The target was a helix-turn-helix transcriptional regulator from Brevibacillus.

Target sequence: MTVKAKEYPTWELGGIIKKAEVIMYILSVIKADLPVTGMELVRHAKELNWSVSVTHVYKLLKSLEKHDPKKERFPILSSKWLDDGCRERLYYLLPLTGENFANHAISTMLERIDRVHQLIRSIERELSIDSSISPTPIPDSQELLSVRDLYRVCLLSHAQNGISIRDQIKIGAFGLHINKDHYRLQAEWLATNNYFASSTDSITSEGEGYLLDLKSQLIAQLPYAKLRIKDLKEYPTIYQRKRMVKSHP

Starting nanobody sequence: EVQLLESGGGEVQPGGSLRLSCAASGFTFSDYHMSWYRQAPGKQREWVSFIDKAGRIAYAESVKGRFTISRDNAKNTLYLQMSSLRAEDTAVYYCAKLDFVEEGGIWLLLAGVWGQGTLVTVKP

Modelled complex:
């Protein structure tokens, strides 16, 4: 029986890469084929195994198109309508601001990818690592290496070693900086479910079973996380190869 | 601390010319994109010109062909050469350092630091 828990937004891959950053990266990589629709960006994201909502993509595009005097921000994009037969809005990067943004987005994504590699190595190092991995394609709904699960594994593992929540926060989780409020919410959830004793900062016997199961789940996710990051990193090369085939009849 | 100090403003007749300067300190000037803005009395501040760290340039339509932005990275100085000045160019002119800022997972290009401004008055 599970007790209702306070749900905090879960972020895949340790919260290192946001979905908006994937869309901005795609825009930057495919700039030679702009203008495009928001639906085309959603399609590119799906090909990279990133599920993004159409609504959020168009909200992002509007935000990047907007010149906001209050925030004194430059527009990155502009848009135009297709011919009357297609009521679709096409987006393109503005010359200088859009090009500078594209360079920044690509550089940022490469940095994010390196940080996810570091996270994966930390998980492998800290968990017993004979991950036998079934390469079955995962459902779109499966979260990979969520901050929630990483925090719970970290919290219960340290509790096994007698380390207080206060000291755990100073140590970090798999090389990630711990958000104190999110971490304490996980402690509260674990205590509510009788996996953790908050009065002594100690793991319970039910918590030991939960910890083992959660470690097993994270290990099983590693090859899928590795594949997703590899696909992101290789995307510019794969995209350019596809462009060359199309342009040489 | 980042500081931007504009100078070179003054009064001028229609059709005249002025050169504005912006002395920058407290950051590695050559690593940043820079911009000029202006604010006429009773109006919103508006963008005038942009120069990126590689020297590429953009202008607002209202000043194209009349204004020239440039930078001297050795002197940490941004310039705006204004010619063929008109009454509607009367404004306080601001130098701005541009930054990429993360907001909600989005990287935005913003005017992060401003100078105090220099007044340009074009007599009617």
């Amino acid at each position: 029986m599970t007790v209702k828990a306070k749900e905090y937004p879960t972020w895949e891959l340790g919260g290192i890469i946001k979905k908006a950053e994937v869309i901005m990266y795609i825009l930057s990589v495919i700039k030679a084929d702009l203008p495009v629709t928001g639906m085309e960006l959603v399609r590119h994201a799906k090909e990279l195994n990133w599920s993004v909502s159409v609504t959020h993509v168009y909200k992002l595009l509007k935000s990047l198109e907007k010149h906001d005097p209050k925030k004194e921000r430059f527009p990155i994009l502009s848009s135009k309508w297709l011919d009357d037969g297609c009521r679709e809005r096409l987006y393109y990067l503005l010359p200088l601001t859009g090009e500078n943004f594209a360079n920044h987005a690509i550089s940022t994504m490469l940095e994010r990818i390196d940080r996810v590699h570091q996270l994966i190595r930390s998980i492998e190092r800290e968990l017993s690592i004979d991950s036998s991995i079934s390469p079955t394609p995962i459902p779109d709904s499966q979260e990979l290496l969520s901050v929630r699960d990483l925090y719970r594994v970290c919290l219960l593992s340290h509790a096994q070693n007698g380390i207080s929540i206060r000291d755990q926060i100073k140590i970090g989780a798999f090389g990630l900086h711990i958000n104190k409020d999110h971490y304490r919410l996980q402690a509260e959830w674990l205590a509510t479910n009788n996996y953790f004793a908050s009065s002594t900062d100690s793991i319970t016997s039910e918590g030991e079973g939960y910890l083992l199961d959660l470690k097993s789940q994270l290990i099983a996710q590693l090859p899928y996380a590795k594949l997703r990051i590899k696909d992101l990193k290789e995307y510019p090369t794969i995209y350019q190869r596809k462009r060359m085939v199309k342009s040489h009849p | 601390e980042v500081q931007l100090l504009e100078s070179g403003g003054g009064e001028v007749q229609p059709g005249g010319s002025l050169r504005l300067s912006c002395a920058a300190s407290g950051f590695t000037f050559s690593d940043y994109h820079m911009s000029w803005y202006r604010q006429a009395p009773g109006k919103q501040r508006e963008w005038v010109s942009f120069i990126d760290k590689a020297g590429r340039i953009a202008y607002a339509e209202s000043v194209k062909g009349r204004f020239t932005i440039s930078r001297d990275n050795a002197k940490n100085t941004l310039y705006l050469q204004m010619s063929s000045l008109r009454a509607e160019d009367t404004a306080v002119y601001y130098c701005a350092k541009l930054d990429f800022v993360e907001e909600g997972g989005i990287w935005l290009l913003l005017a992060g630091v401003w100078g105090q401004g220099t007044l340009v008055t074009v007599k009617p």

Every structure and binding outcome here was predicted, and nothing was measured.

The first design made Asp52Ser/Arg56Asn in the nanobody's CDR2 loop (numbered sequentially along the chain). Neither original residue had assignable contacts, because the starting binder could not be placed reliably on the target. Introduced into this binder, the pair was a setback for predicted binding. The variant could not be placed either, so no contacts explained the result, and the starting sequence remained the current lead.

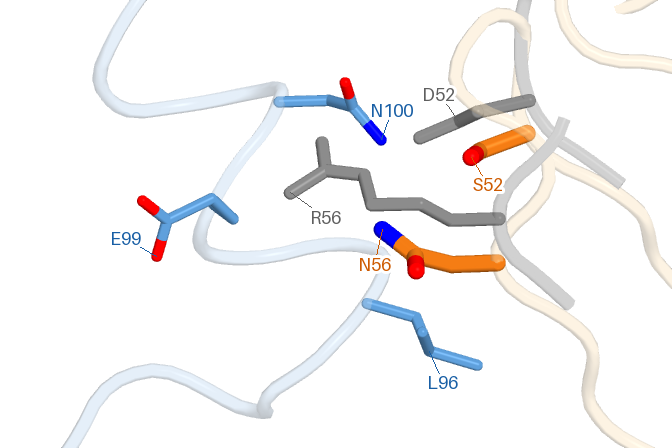
Asp52Ser/Arg56Asn is shown with old side chains in gray, new ones in orange, and target Leu96, Glu99 and Asn100 in blue. These views use one predicted model apiece and draw its polar contacts as dashes; a bond that most other predictions lack is treated as absent in the text.

His33Leu/Ile57Thr changed one residue in CDR1 and one in CDR2, again with no known partners. The pair greatly improved predicted binding and became the current lead. The binder now had a credible position, with Leu33 against Asn100 on a target helix and Thr57 grazing target Leu96. Leucine may have fitted that surface better than the more polar histidine, although this design did not separate the two substitutions.

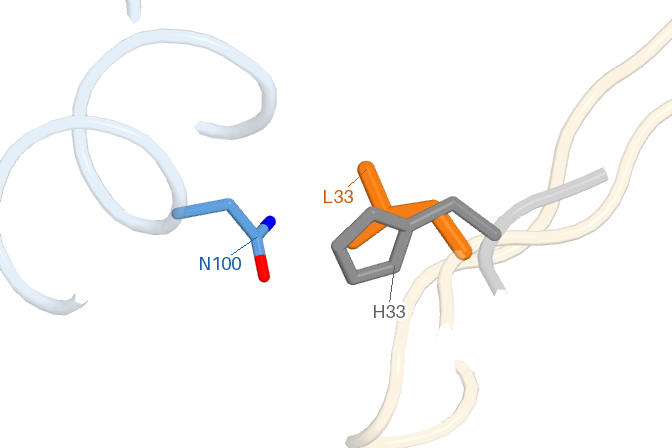
His33Leu is shown with target Asn100.

Asp52Gly/Lys53Asp replaced an aspartate that hydrogen-bonded to target Asn100 and a lysine that only brushed it. The computed verdict was a probable loss in affinity. Gly52 made slight contact with target Leu96, and Asp53 had no consistent partner. Binder Leu33 and Tyr37 gained packing on target Leu96 and Phe74, respectively, but apparently too little to repay the lost hydrogen bond.

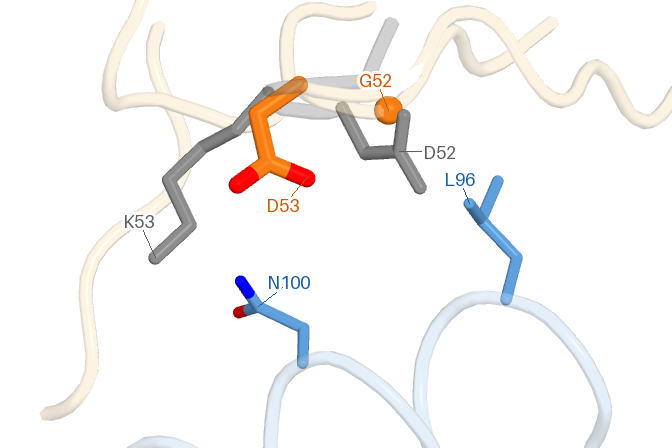
Asp52Gly/Lys53Asp is shown with target Leu96 and Asn100.

Phe50Met/Leu109Phe/Leu110Phe altered three hydrophobic contacts. Phe50 in CDR2 had rested on target Phe74, Leu96 and Thr97. In CDR3, Leu109 had packed against target Phe74 and Thr97, sharing a backbone hydrogen bond with the former, while Leu110 lay against target Arg73. Together, the substitutions were a large setback for predicted binding. No reliable complex emerged. Two bulkier rings might have disturbed the backbone pairing with the target loop, though the methionine could also have contributed.

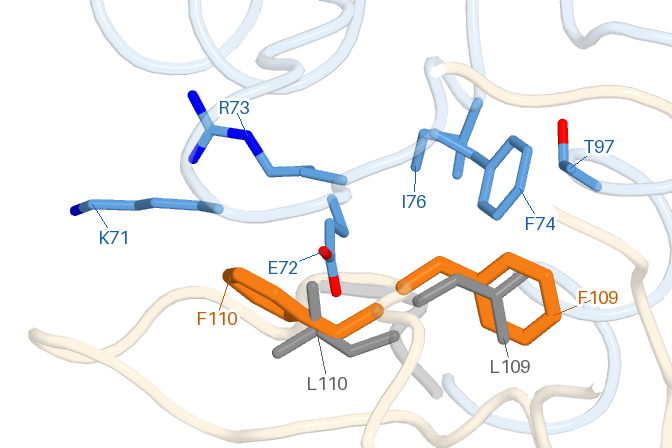
Leu109Phe/Leu110Phe is shown with target Glu72, Arg73, Phe74 and Thr97.

Leu33Thr/Glu102Asp/Ile106Val shortened three side chains. Leu33 had touched target Asn100, while in CDR3, Glu102 sat near the like-charged target Glu21 and Ile106 met target Leu60 and Leu64. The combination impaired predicted binding. Asp102 gained a salt bridge to target Arg112 but stayed near target Glu21, and Val106 kept only target Leu60. Thr33 scarcely reached target Asn100, which also lost its hydrogen bond to binder Asp52. These losses probably outweighed the new charge pair.

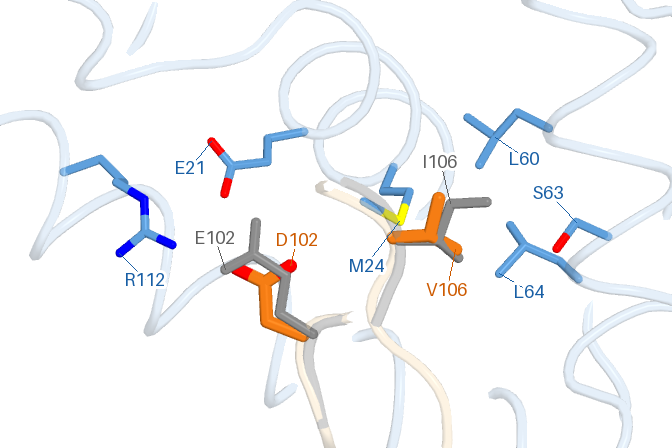
Glu102Asp/Ile106Val is shown with target Glu21, Leu60, Leu64 and Arg112.

Ala58Leu/Phe100Ser enlarged a CDR2 residue that skimmed target Leu96 and removed a CDR3 ring lying against target Asn100, Phe101 and His104. The prediction pointed to a large loss in affinity. The binder had no dependable placement. Small, polar serine presumably could not cover the aromatic patch on that helix, but crowding by Leu58 was also possible.

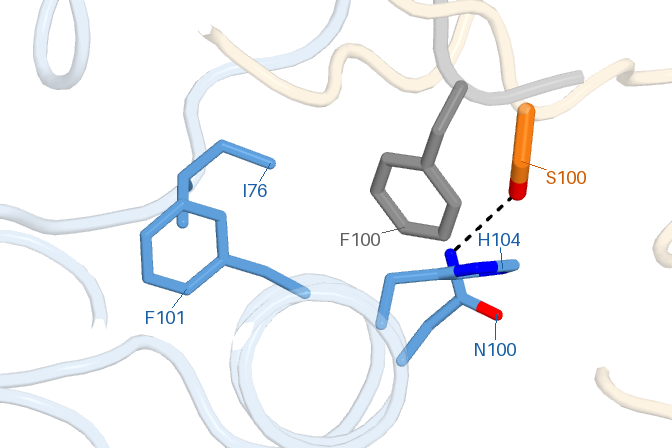
Phe100Ser is shown with target Ile76, Asn100, Phe101 and His104.

Phe50Tyr/Ala58Arg/Leu110Pro changed the ring on target Phe74, Leu96 and Thr97, the alanine beside target Leu96, and the leucine on target Arg73. In this binder, the set was a severe setback for modelled binding. With no trustworthy structure, the cause stayed open. Tyrosine and arginine would bring polar groups toward a largely hydrophobic patch, and proline would constrain the CDR3 backbone.

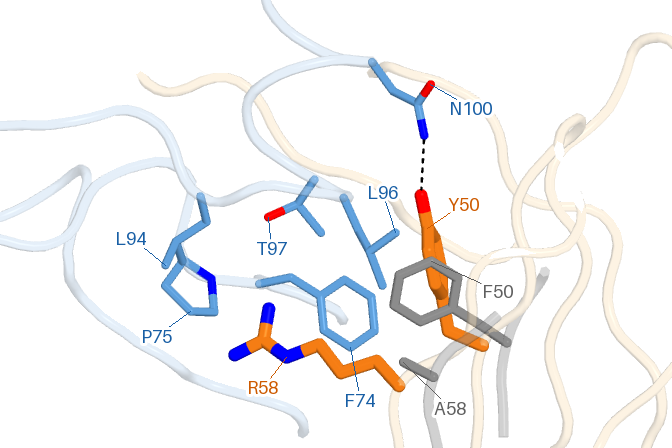
Phe50Tyr/Ala58Arg is shown with target Phe74, Leu96 and Thr97.

Phe100Val/Trp107Asn removed two CDR3 aromatics. Both had contacted target Phe101 and His104, and the tryptophan also reached target Met24 and Thr108. The pair sharply impaired predicted binding and left no convincing complex. As with Ser100 earlier, smaller side chains probably could not replace broad rings against the target's helices.

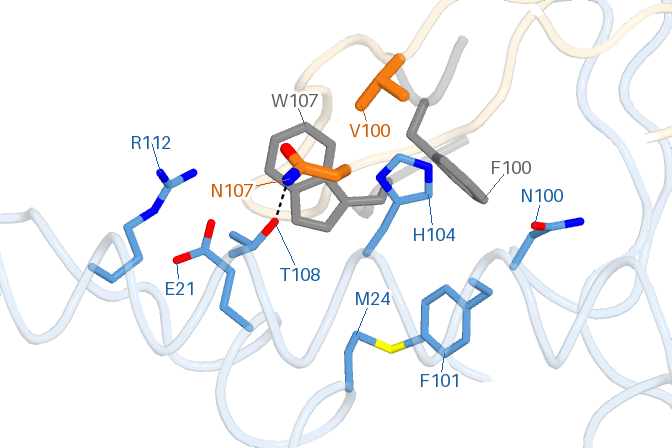
Phe100Val/Trp107Asn is shown with target Met24, Phe101, His104 and Thr108.

Thr57Ile/Leu98Ile/Leu108Arg restored the original residue at 57, where threonine had grazed target Leu96, and changed CDR3 leucines resting on target Phe74 and Arg73, respectively. The computed verdict was a probable gain in affinity, and this became the current lead. Both isoleucines kept their predecessors' contacts. Arg108 hydrogen-bonded to the side chain and backbone of target Ser63 and still lay against target Arg73, despite their like charges. Binder Glu103 gained a salt bridge to that same target arginine, perhaps easing the repulsion. These polar contacts plausibly explained the gain, though no substitution was tested alone.

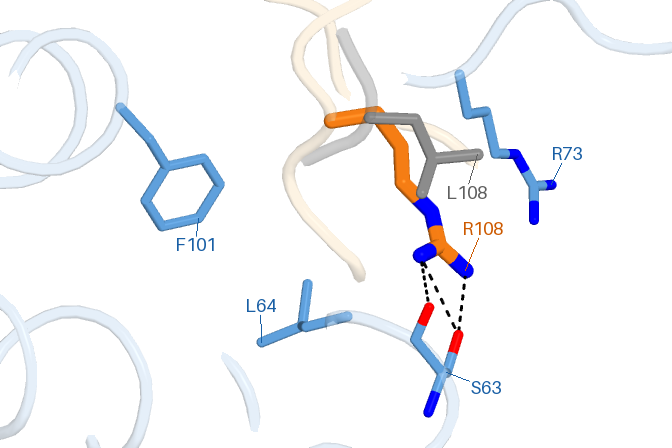
Leu108Arg is shown with target Ser63, Leu64 and Arg73.

Phe50Ile/Gly105Asn replaced the ring on target Phe74, Leu96 and Thr97, along with a CDR3 glycine that lightly touched target Ala20, Glu21 and Met24. Introduced together, they were an improvement for predicted binding and were carried into the current lead. Ile50 kept target Phe74 and Leu96, Asn105 reached target Lys18, and binder Asp52 settled against target Leu96. The added contacts may have supplied the benefit, and position 50 evidently did not require a ring.

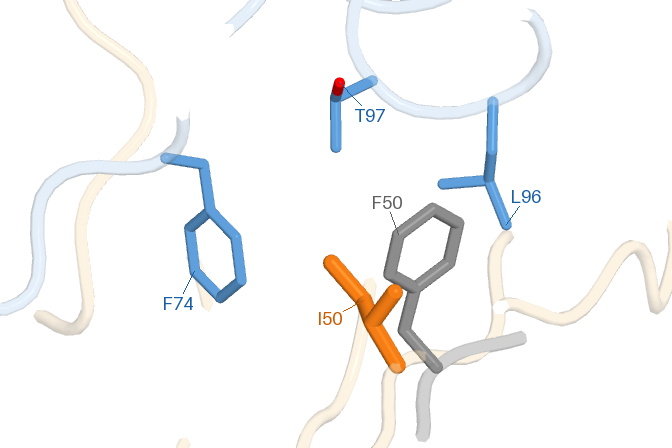
Phe50Ile is shown with target Phe74, Leu96 and Thr97.

Leu33His/Asn105Gly returned the residues touching target Asn100 and Lys18 to their starting identities. This reversal was worth a look, because it greatly impaired predicted binding. The binder could no longer be placed with confidence. Earlier leads had docked with Gly105, whereas no design with His33 had, so the histidine was the likelier cause.

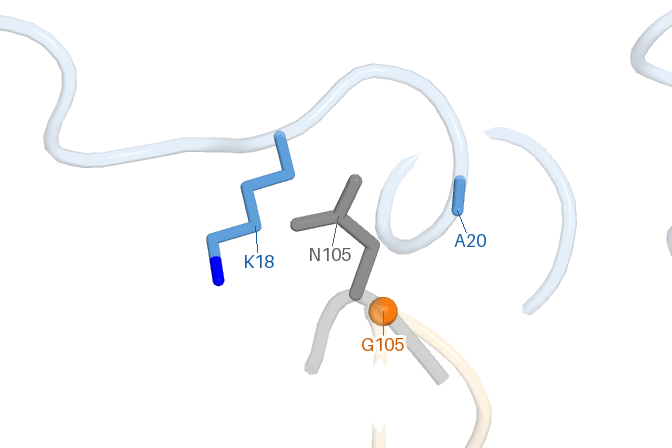
Asn105Gly is shown with target Lys18 and Ala20.

Leu33Phe/Ile98Leu/Leu109Val reshaped three hydrophobic residues. Leu33 had met target Asn100, Ile98 had met target Phe74, and Leu109 had packed against target Thr97 and Phe101 while keeping its backbone bond. The prediction was a steep loss in affinity, with no well-defined complex. Leu98 had been tolerated before, so suspicion fell on the larger ring at 33 or the shorter valine at 109.

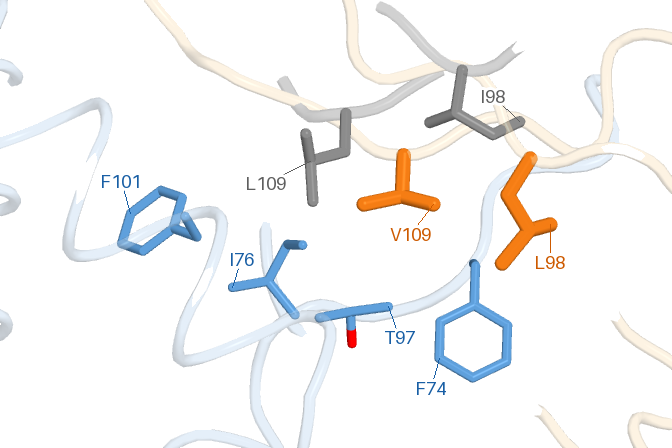
Ile98Leu/Leu109Val is shown with target Phe74, Thr97 and Phe101.

Asp52Tyr/Arg56Asp changed two CDR2 residues lying against target Leu96. Arg56 had also hydrogen-bonded to the backbone of target Pro95 and formed a salt bridge with target Glu99. In this binder, the pair was a major setback for predicted binding. No new contacts could be assigned. Aspartate at 56 would probably turn attraction to target Glu99 into repulsion, and tyrosine may have been too bulky at 52.

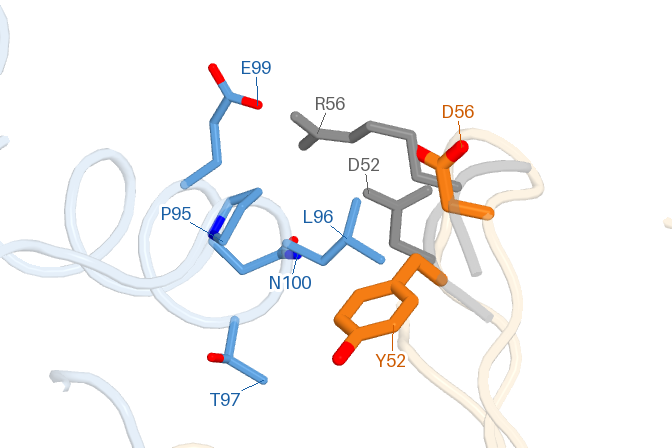
Asp52Tyr/Arg56Asp is shown with target Pro95, Leu96 and Glu99.

Phe100Glu/Glu102Arg replaced the ring on target Phe101 and His104, and a glutamate that by then formed salt bridges with target Lys18 and Arg112. The pair severely impaired modelled binding, leaving the binder's position uncertain. Arginine might have suited nearby target Glu21, but it would also face two positive side chains, while Glu100 put a charge where aromatic packing had been.

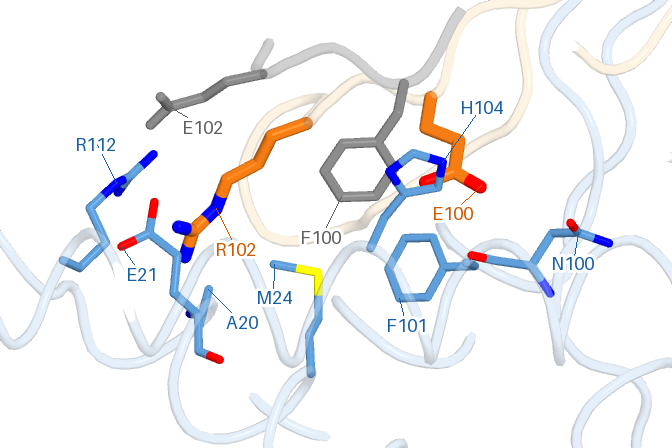
Phe100Glu/Glu102Arg is overlaid on the current lead's pose, with target Glu21, Phe101, His104 and Arg112.

Asp52Asn/Arg56Gly/Arg108Gly neutralized the aspartate on target Leu96 and removed two arginines, one bonded to target Pro95 and Glu99, the other to target Ser63. The computed verdict was a large loss in affinity. The binder shifted, and although Asn52 hydrogen-bonded to the backbone of target Leu96, both glycines made only glancing contacts. CDR3 also lost its salt bridge to target Arg112 and its packing on target Lys18 and Leu60, despite some new packing elsewhere. The arginines had probably helped hold the binder in register.

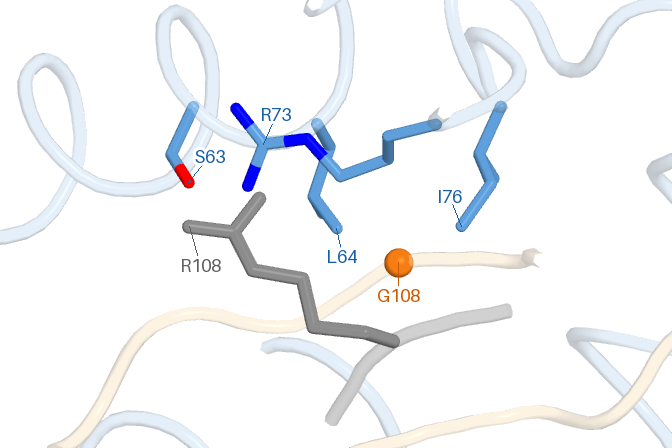
Arg108Gly is shown with target Ser63, Arg73 and Ile76.

The best design overall was therefore the one carrying His33Leu/Phe50Ile/Leu98Ile/Gly105Asn/Leu108Arg. It was predicted to bind far better than the start, with moderate confidence in its interface.

Its sequence: EVQLLESGGGEVQPGGSLRLSCAASGFTFSDYLMSWYRQAPGKQREWVSIIDKAGRIAYAESVKGRFTISRDNAKNTLYLQMSSLRAEDTAVYYCAKIDFVEEGNIWRLLAGVWGQGTLVTVKP

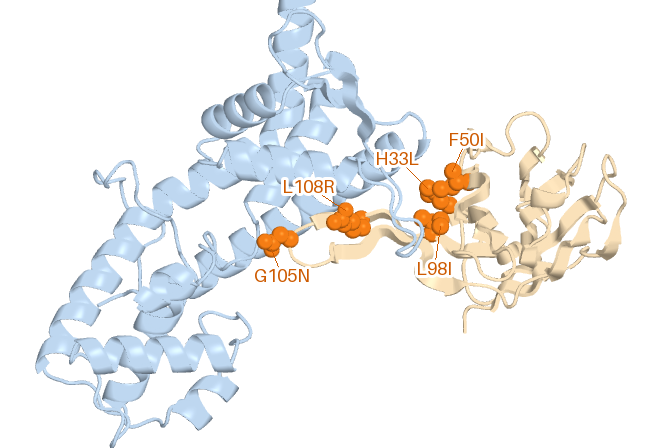
The final complex is shown with the target in pale blue, the binder in pale orange, and side chains that differ from the start as orange spheres.

Against this target, the predictions favored a hydrophobic center supported by polar contacts. Binder Phe100 and Trp107 supplied large rings for the helical surface around target Phe101. Aliphatic Ile50 and Ile98 joined framework Tyr37 and Trp47 around target Phe74, and leucine was the best residue tried at 33, opposite target Asn100. Binder Leu109 and Ala111 paired their backbones with the target loop at Phe74 and Glu72, with Leu110 against target Arg73.

Around that center, the predictions favored arginine at 56 for target Pro95 and Glu99, arginine at 108 for target Ser63, and acidic residues at 102 and 103 for target Lys18, Arg112 and Arg73, alongside binder Asp52 and Asn105. They disfavored designs that shrank the CDR3 aromatics, removed or reversed those charges, or replaced the leucines at 33, 109 and 110. Because substitutions always came in groups, each single-position preference remained an inference.